# Minibinder against a phosphodiesterase

The target is a phosphodiesterase; the sequence shown may be one domain of it.

Target sequence: MSSPQLHRFTGHIAGAGTAEGTRLVLGCWTRTPHGPFADVMVEDRDGHRILLAPDRWVADFVSATYTFDEVRLVPVSVSRTGLGRTGQWAVQAGPLEWRFRIGARAPLGHLLRLIPRPISRSLAFAQLSDPIARATMPGVRTLGQAAPGRTEWYAADDLHRLRGSTAIWEGQNLGGMREMLPPPRFGFSSTPRQPSLTAVTSTVRIDSEA

Starting binder sequence: DEREEIKKLVIEFLDKLSERVDPKDPEKRRILIALMKHFRNAGLGIAEDVEEIAAKHGLEAELLS

The predicted pose of the binder on its target:
Amino acid sequence: MSSPQLHRFTGHIAGAGTAEGTRLVLGCWTRTPHGPFADVMVEDRDGHRILLAPDRWVADFVSATYTFDEVRLVPVSVSRTGLGRTGQWAVQAGPLEWRFRIGARAPLGHLLRLIPRPISRSLAFAQLSDPIARATMPGVRTLGQAAPGRTEWYAADDLHRLRGSTAIWEGQNLGGMREMLPPPRFGFSSTPRQPSLTAVTSTVRIDSEA
Amino acid sequence: DEREEIKKLVIEFLDKLSERVDPKDPEKRRILIALMKHFRNAGLGIAEDVEEIAAKHGLEAELLS
Repeated sequence: MSSPQLHRFTGHIAGAGTAEGTRLVLGCWTRTPHGPFADVMVEDRDGHRILLAPDRWVADFVSATYTFDEVRLVPVSVSRTGLGRTGQWAVQAGPLEWRFRIGARAPLGHLLRLIPRPISRSLAFAQLSDPIARATMPGVRTLGQAAPGRTEWYAADDLHRLRGSTAIWEGQNLGGMREMLPPPRFGFSSTPRQPSLTAVTSTVRIDSEA
Repeated sequence: DEREEIKKLVIEFLDKLSERVDPKDPEKRRILIALMKHFRNAGLGIAEDVEEIAAKHGLEAELLS
């Protein structure tokens, strides 16, 4: 029996709802085994789930863990402007133009920054923290099993609220920022209900095959 | 203020984690003890609070070793 393989993805996840009802999730990964990439998950007001991915590898990788009704291969770019509490992120993903402004660090973000990375990134810590996340943040999980022999867990390093979000989807302005309600149904975990930017490390463990 | 809020969050978080530790799971217990040692020494002024949580959950001997 060989050692399991660990694949780590470091980056940010952002989530926001819209007045129109569409909910948006950005995964912006600056360090991965495949190089940097970003993707956007879109769930419209009718529950139709769309993955916007920059290439087939990203589309296949994300779809191995999460569920979508449609996958679109489109250019995805993320840029950041401004400093401190005035920072803004701009996301362009095919027919999506999404800008959001970074607000204050949440109280949980202050706690997260104090946890040593070797502890926070461990499976044992994810196992201990997942029931707490379930009890206090509906829809949020820190641990899940994507498939037999494939386990994924998240270590959040920091958390900021968003103080504004605007999006144009397929030429339509989606209106003002809203909470992530209803929670999107992409997979075992969603982002926090309140629109946020989370600094995160995702770890995928793939057990060796016989 | 902000410092006191963070202290309360740390104390509450450690207490909730300690409730979840299965005494027969040494890996989770080791992680929890490492975290408790970290916060006891972090300069937040909560060392006594961490020791009280450990005593409450039967972890004081491991914490102080």

None of the binders on this page has been made or tested in a laboratory: the structures and the binding effects alike are computed predictions.

## Helix 1 along Pro107, Leu111 and Ile132

The first mutant combined leucine 9 to isoleucine with lysine 16 to tryptophan, both in the binder's helix 1. In the template, here the starting design, Leu9 packed against the target's Pro107 and Lys16 lay against its Ile132. The predicted consequence for complex formation was a loss, so the template stayed as it was. The modelled contacts had actually grown: Ile9 reached Leu111 as well as Pro107, and Trp16 touched Pro131, Ile132 and Ala135. Contacts therefore do not explain the result. The much greater bulk of tryptophan may have been hard to accommodate, but the two replacements were not separated.

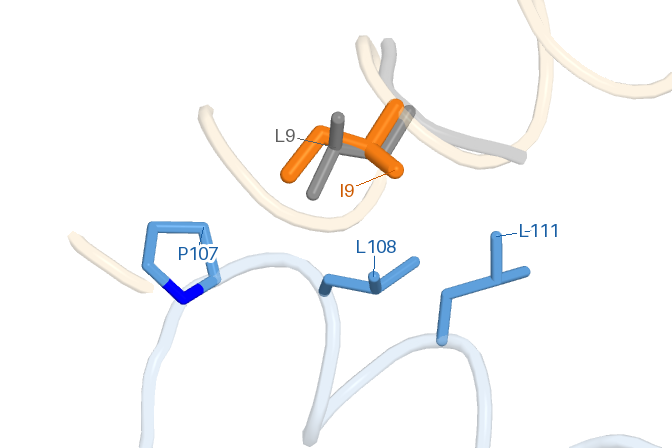
Close-up of leucine 9 to isoleucine near the target's Pro107, Leu108 and Leu111, with the old side chain in gray, the new one in orange and the target's residues in blue. The close-ups each come from a single predicted structure, whose polar contacts are dashed; only those that persist from model to model count as bonds in the text.

The next mutant carried phenylalanine 13 to leucine and glutamate 27 to asparagine. Phe13, in the middle of helix 1, sat among four target residues: Leu111, Ile115, Phe125 and Ile132. Glu27, at the start of helix 2, lay against the target's Ala124. Target engagement was predicted to be comparable to that of the template, which was kept. Leu13 held on to Leu111 alone, and Asn27 was left with only a slight touch on Ala124. So many lost contacts would suggest a penalty, and the model does not show why none appeared. Perhaps it was enough that leucine is still a sizeable hydrophobic side chain.

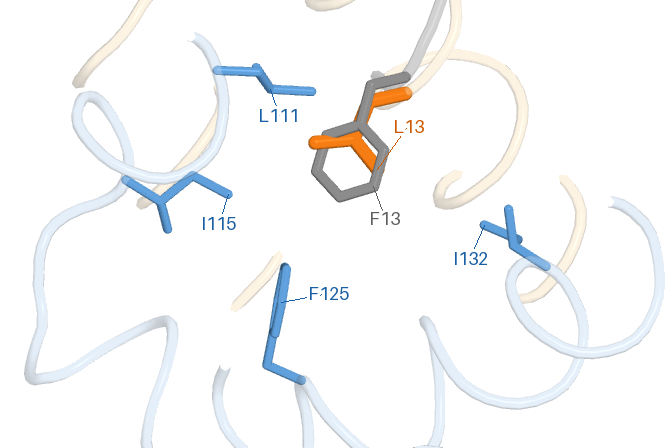
Close-up of phenylalanine 13 to leucine beside the target's Leu111, Ile115, Phe125 and Ile132.

Position 13 was changed again, this time phenylalanine 13 to histidine, together with glutamate 5 to lysine. Glu5 had made only marginal contact with the target's Pro107, whereas Phe13 filled the greasy site just described. The pair was predicted to destabilize the complex severely, and the template was retained. The model could not place this mutant on the target with confidence, so no new contacts can be read from it. A likely reason is that histidine is more polar than phenylalanine and suits a hydrophobic site poorly. The charge reversal at position 5 may also have contributed.

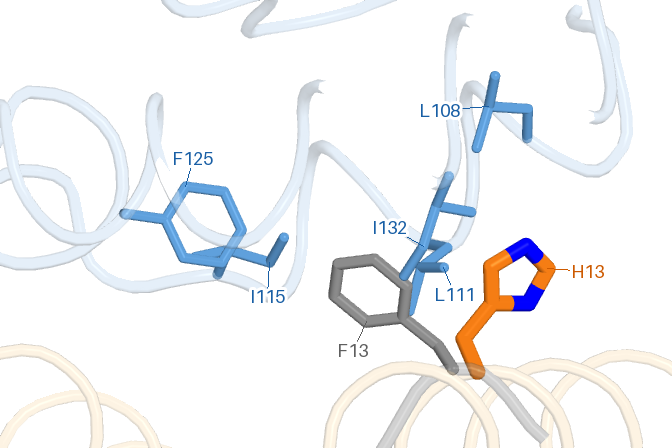
Close-up of phenylalanine 13 to histidine, with the target's Leu108, Leu111, Ile115, Phe125 and Ile132.

## Both helices around Leu128

Here leucine 17 to glycine in helix 1 was paired with lysine 28 to methionine in helix 2. Leu17 packed on the target's Leu128 and Ile132, while Lys28 lay across Ala124, Gln127 and Leu128. The computed ranking suggested much poorer binding to the target, and the template did not change. Gly17 only grazed its two former partners. Met28 kept Gln127 and Leu128 but not Ala124. Elsewhere, the binder's Leu32 gained Leu128 and Leu35 gained Phe125, while Phe13 let go of Ile115. Glycine has no side chain with which to cover the hydrophobic surface, which may account for much of the drop, although methionine 28 was not tested apart from it.

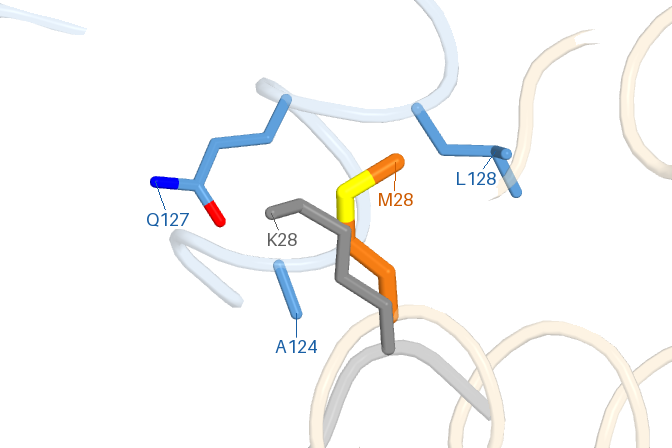
Close-up of lysine 28 to methionine near the target's Ala124, Gln127 and Leu128.

A further mutant had lysine 16 to arginine and alanine 34 to aspartate. Lys16 rested on the target's Ile132, and Ala34, in helix 2, was only marginally in contact with Ile119. For complex formation, the predicted consequence was no real difference, and the template was kept. Arg16 still lay against Ile132, and Asp34 remained at the fringe near Ile119. This is plausible because arginine, like lysine, is long and positively charged, and because position 34 had little contact to lose.

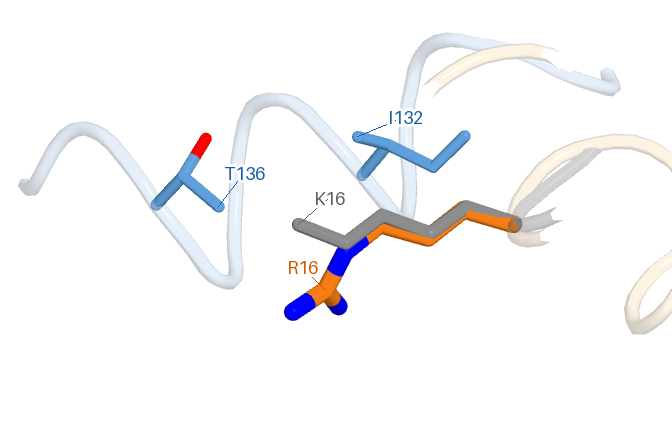
Close-up of lysine 16 to arginine, with the target's Ile132 and Thr136.

Two helix 2 residues were then shortened together: lysine 28 to alanine and isoleucine 31 to alanine. Lys28 covered the target's Ala124, Gln127 and Leu128, and Ile31 packed against Ala124 and Phe125. Target engagement was predicted to be greatly reduced relative to the template, which stood. Ala28 retained only Leu128, and Ala31 only Ala124. Contacts also disappeared further away: the hydrogen bond from the binder's Glu2 to His110, Arg20 on Pro131, and Glu27 on Ala124. The small alanine side chains probably left too much of the target's surface uncovered, though the share owed to each is unknown.

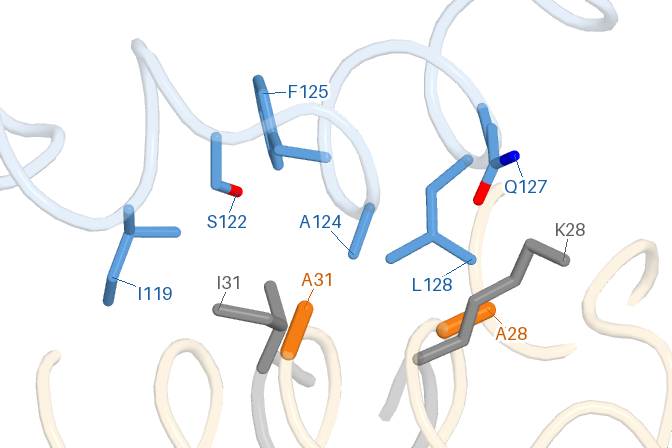
Close-up of isoleucine 31 to alanine and lysine 28 to alanine, with the target's Ile119, Ser122, Ala124, Phe125, Gln127 and Leu128.

## Pro107, His110 and the backbone of Leu114

This mutant joined leucine 9 to valine in helix 1 with histidine 38 to phenylalanine in helix 2. Leu9 packed on the target's Pro107. His38 did two jobs: its side chain formed a hydrogen bond to the backbone of the target's Leu114, and it also lay against Pro116. The combination was predicted to destabilize the complex strongly, leaving the template in place. No reliable placement on the target came out of the model, so the new side chains cannot be assigned contacts. One likely factor is that the side chain of phenylalanine cannot form the hydrogen bond that histidine made. Valine is also smaller than leucine, and the two effects cannot be told apart.

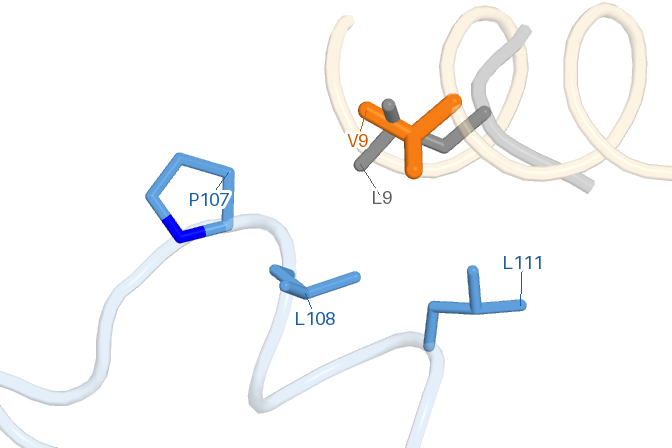
Close-up of leucine 9 to valine near the target's Pro107, Leu108 and Leu111.

Isoleucine 6 to valine came together with a second use of lysine 28 to alanine. Ile6, near the start of helix 1, packed on the target's His110, and Lys28 again spanned Ala124, Gln127 and Leu128. The computed result suggested poorer binding, and the template was unchanged. Val6 still touched His110, but Ala28 kept only Leu128. Both new side chains are smaller than the ones they replaced, so reduced coverage of the target is a reasonable explanation.

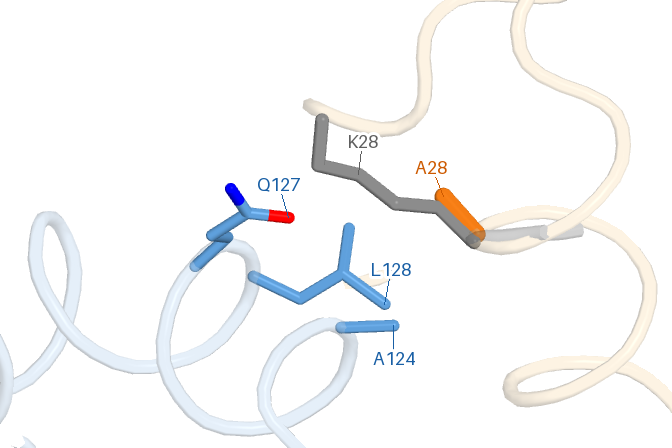
Close-up of lysine 28 to alanine, with the target's Ala124, Gln127 and Leu128.

## Ile132, Gln127 and the Phe125 site

Both lysines facing this part of the target were replaced in one mutant: lysine 16 to methionine and lysine 28 to glutamine. Lys16 lay against the target's Ile132, and Lys28 against Ala124, Gln127 and Leu128. The predicted consequence for complex formation was a gain, and both replacements were carried into the template. Met16 stayed on Ile132. Gln28 still packed on Ala124 and Leu128, and now formed a hydrogen bond with Gln127. Uncharged side chains may suit this stretch better, with methionine matching the hydrophobic isoleucine and glutamine the polar Gln127. Their separate contributions are not known.

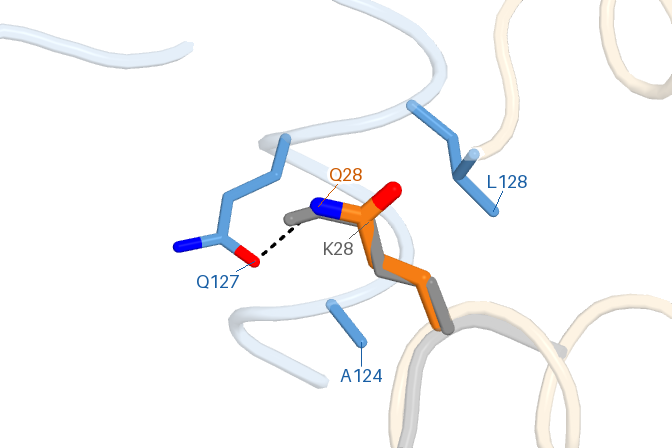
Close-up of lysine 28 to glutamine beside the target's Ala124, Gln127 and Leu128.

On the updated template, leucine 9 to isoleucine was combined with phenylalanine 13 to tryptophan. Leu9 packed on the target's Pro107, and Phe13 now touched Leu111, Ile115 and Phe125. Target engagement was predicted to be reduced relative to the template, which was kept. Trp13 held the same three residues, and Ile9 added Leu111 to Pro107. The losses lay elsewhere: Val10 came away from Leu111, and Gln28 lost both Ala124 and its hydrogen bond with Gln127. The larger tryptophan may have shifted the binder slightly, at the expense of those contacts.

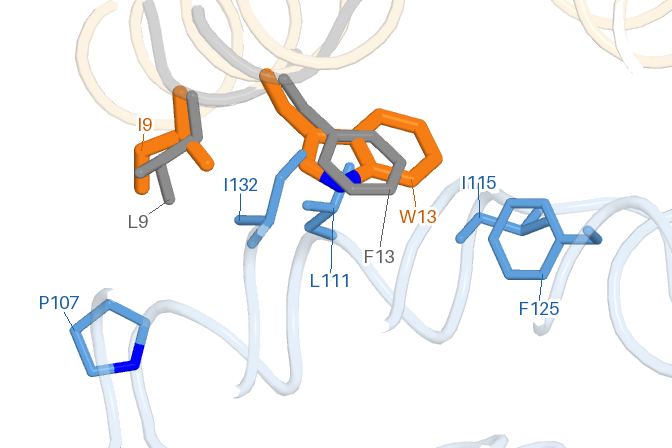
Close-up of phenylalanine 13 to tryptophan and leucine 9 to isoleucine, with the target's Pro107, Leu111, Ile115, Phe125 and Ile132.

Isoleucine 31 to leucine was tried with leucine 44 to isoleucine. Ile31 packed on the target's Ala124 and Phe125, while Leu44, in a loop of the binder, was at the margin of Leu114. The pair was predicted to destabilize the complex, and the template remained. Leu31 kept both partners and added Ile119, whereas Ile44 had no lasting contact with the target. Losing so marginal a contact hardly accounts for the result, and the contacts offer no better explanation.

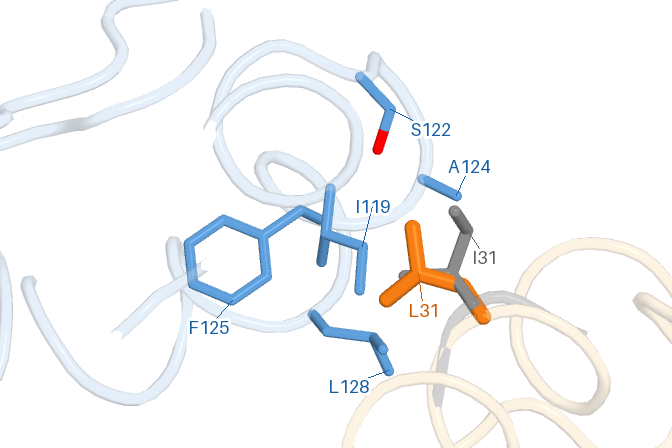
Close-up of isoleucine 31 to leucine near the target's Ile119, Ser122, Ala124, Phe125 and Leu128.

## His110, Leu114 and the far end of helix 1

The two ends of helix 1 changed together in a mutant with isoleucine 6 to leucine and arginine 20 to valine. Ile6 packed on the target's His110, and Arg20 on Pro131. The ranking suggested better binding to the target, and both replacements entered the template. Leu6 touched Leu114 as well as His110. Val20 packed on Leu128 and Ile132 instead of Pro131, while Val10 lost Leu111. Exchanging a charged side chain for a hydrophobic one beside leucine and isoleucine probably helped, but the change at position 6 was made at the same time.

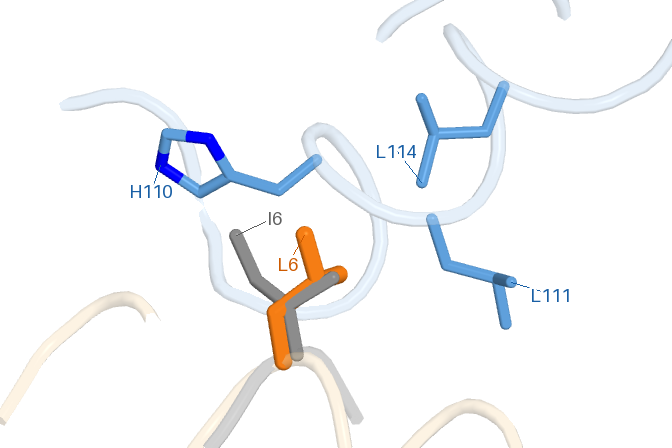
Close-up of isoleucine 6 to leucine, with the target's His110, Leu111 and Leu114.

Leucine 6 to glycine was then joined with phenylalanine 13 to valine. Leu6 packed on the target's His110 and Leu114, and Phe13 on Leu111, Ile115 and Phe125. A large loss in complex formation was predicted, and the template was left alone. Gly6 had no steady contact with the target, and Val13 kept only Leu111. New contacts from Val10 to Leu111 and from Leu35 to Ile115 did not make up for this. Two hydrophobic side chains had been removed or cut back at once, which likely exposed too much of the surface.

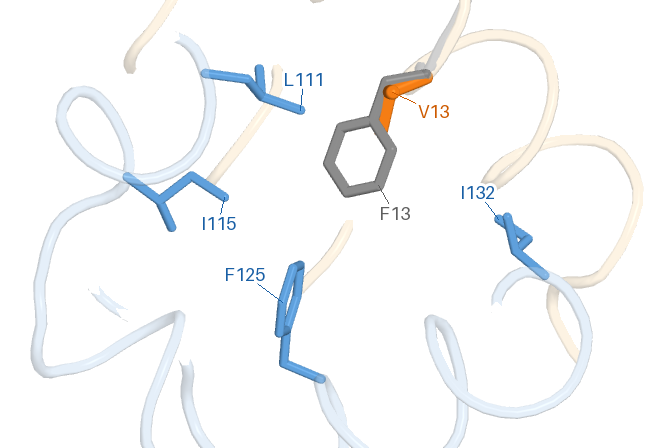
Close-up of phenylalanine 13 to valine, with the target's Leu111, Ile115, Phe125 and Ile132.

In helix 2, leucine 35 to lysine was paired with phenylalanine 39 to leucine. Leu35 packed on the target's Ile119, and Phe39 on Leu114. Target engagement was predicted to be far below that of the template, which was retained. The model gave no trustworthy placement, so the fate of the individual contacts is unknown. A positive charge at position 35, facing a hydrophobic isoleucine, is the likelier problem; the effect of leucine 39 cannot be judged from this pair.

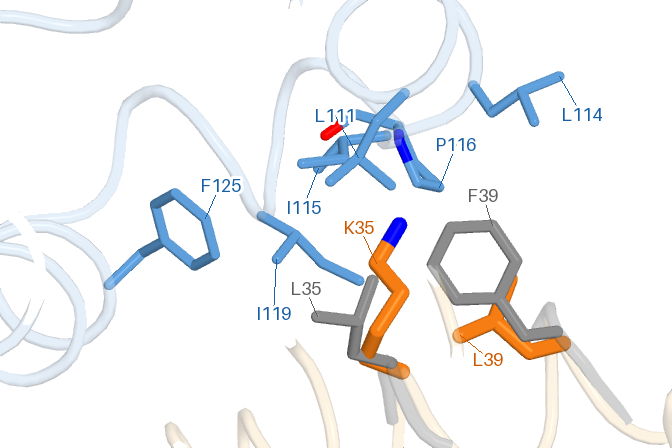
Close-up of leucine 35 to lysine and phenylalanine 39 to leucine, laid onto the earlier design's pose, with the target's Leu111, Leu114, Ile115, Pro116, Ile119 and Phe125.

Another mutant returned leucine 6 to isoleucine and changed leucine 44 to phenylalanine. Leu6 packed on the target's His110 and Leu114, and Leu44 was at the edge of Leu114. The complex was predicted to be about as stable as before, and the template was kept. Ile6 held His110 but not Leu114, Phe44 still made only marginal contact with Leu114, and Val10 regained Leu111. Leucine and isoleucine are alike in size and polarity, which may be why the exchange mattered so little.

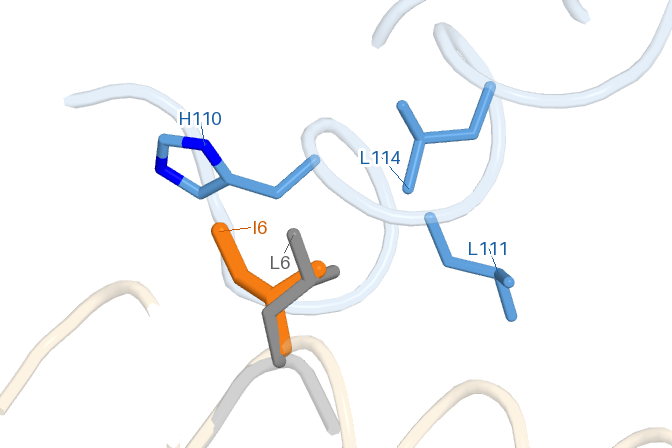
Close-up of leucine 6 to isoleucine near the target's His110, Leu111 and Leu114.

## The final design

The best design overall was the template with leucine 6, methionine 16, valine 20 and glutamine 28. It was predicted to bind far better than the starting design, and its interface was modelled with confidence.

Final binder sequence: DEREELKKLVIEFLDMLSEVVDPKDPEQRRILIALMKHFRNAGLGIAEDVEEIAAKHGLEAELLS

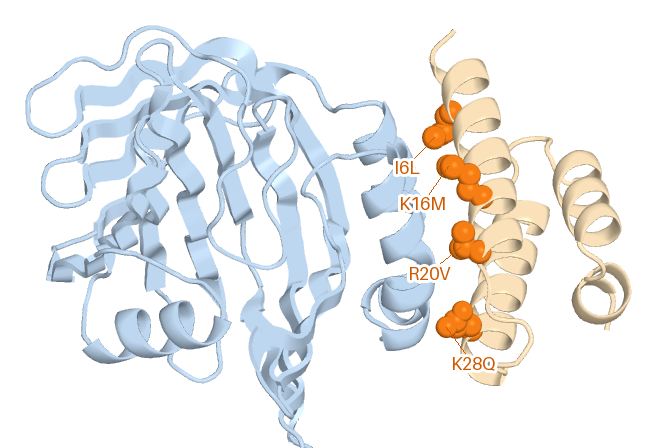
The whole final complex, with the target in pale blue, the binder in pale orange and the side chains that differ from the start as orange spheres.

## What this target wants from a binder

The predictions favor two helices that lay hydrophobic side chains over a largely hydrophobic surface. At position 13, facing Leu111, Ile115 and Phe125, they favor phenylalanine, with leucine apparently tolerated; histidine, valine and tryptophan all appeared in losing pairs. Leucine is favored at position 9, against Pro107 and Leu111, since isoleucine and valine fared worse there, though always with a partner change. Position 6, by His110, seems to accept leucine or isoleucine.

Near Leu128 and Ile132, leucine 17, methionine 16 and valine 20 form a hydrophobic group. Arginine was no worse than lysine at position 16, so a charge is not excluded there. Position 28 appears to suit glutamine, which can pack on Ala124 and Leu128 and pair with Gln127; alanine was part of two losing mutants.

In helix 2, isoleucine 31 and leucine 35 cover Ile119 and its neighbors, with isoleucine 31 also on Ala124 and Phe125. Histidine 38 offers a hydrogen bond to the backbone of Leu114, and phenylalanine 39 packs on the same residue. The predictions advise against glycine or alanine where a side chain covers the surface, and against polar or charged replacements at positions 13 and 35. Positions 34 and 44, at the fringe, seem more forgiving. Because every mutant carried two replacements, these preferences remain tentative for any single position.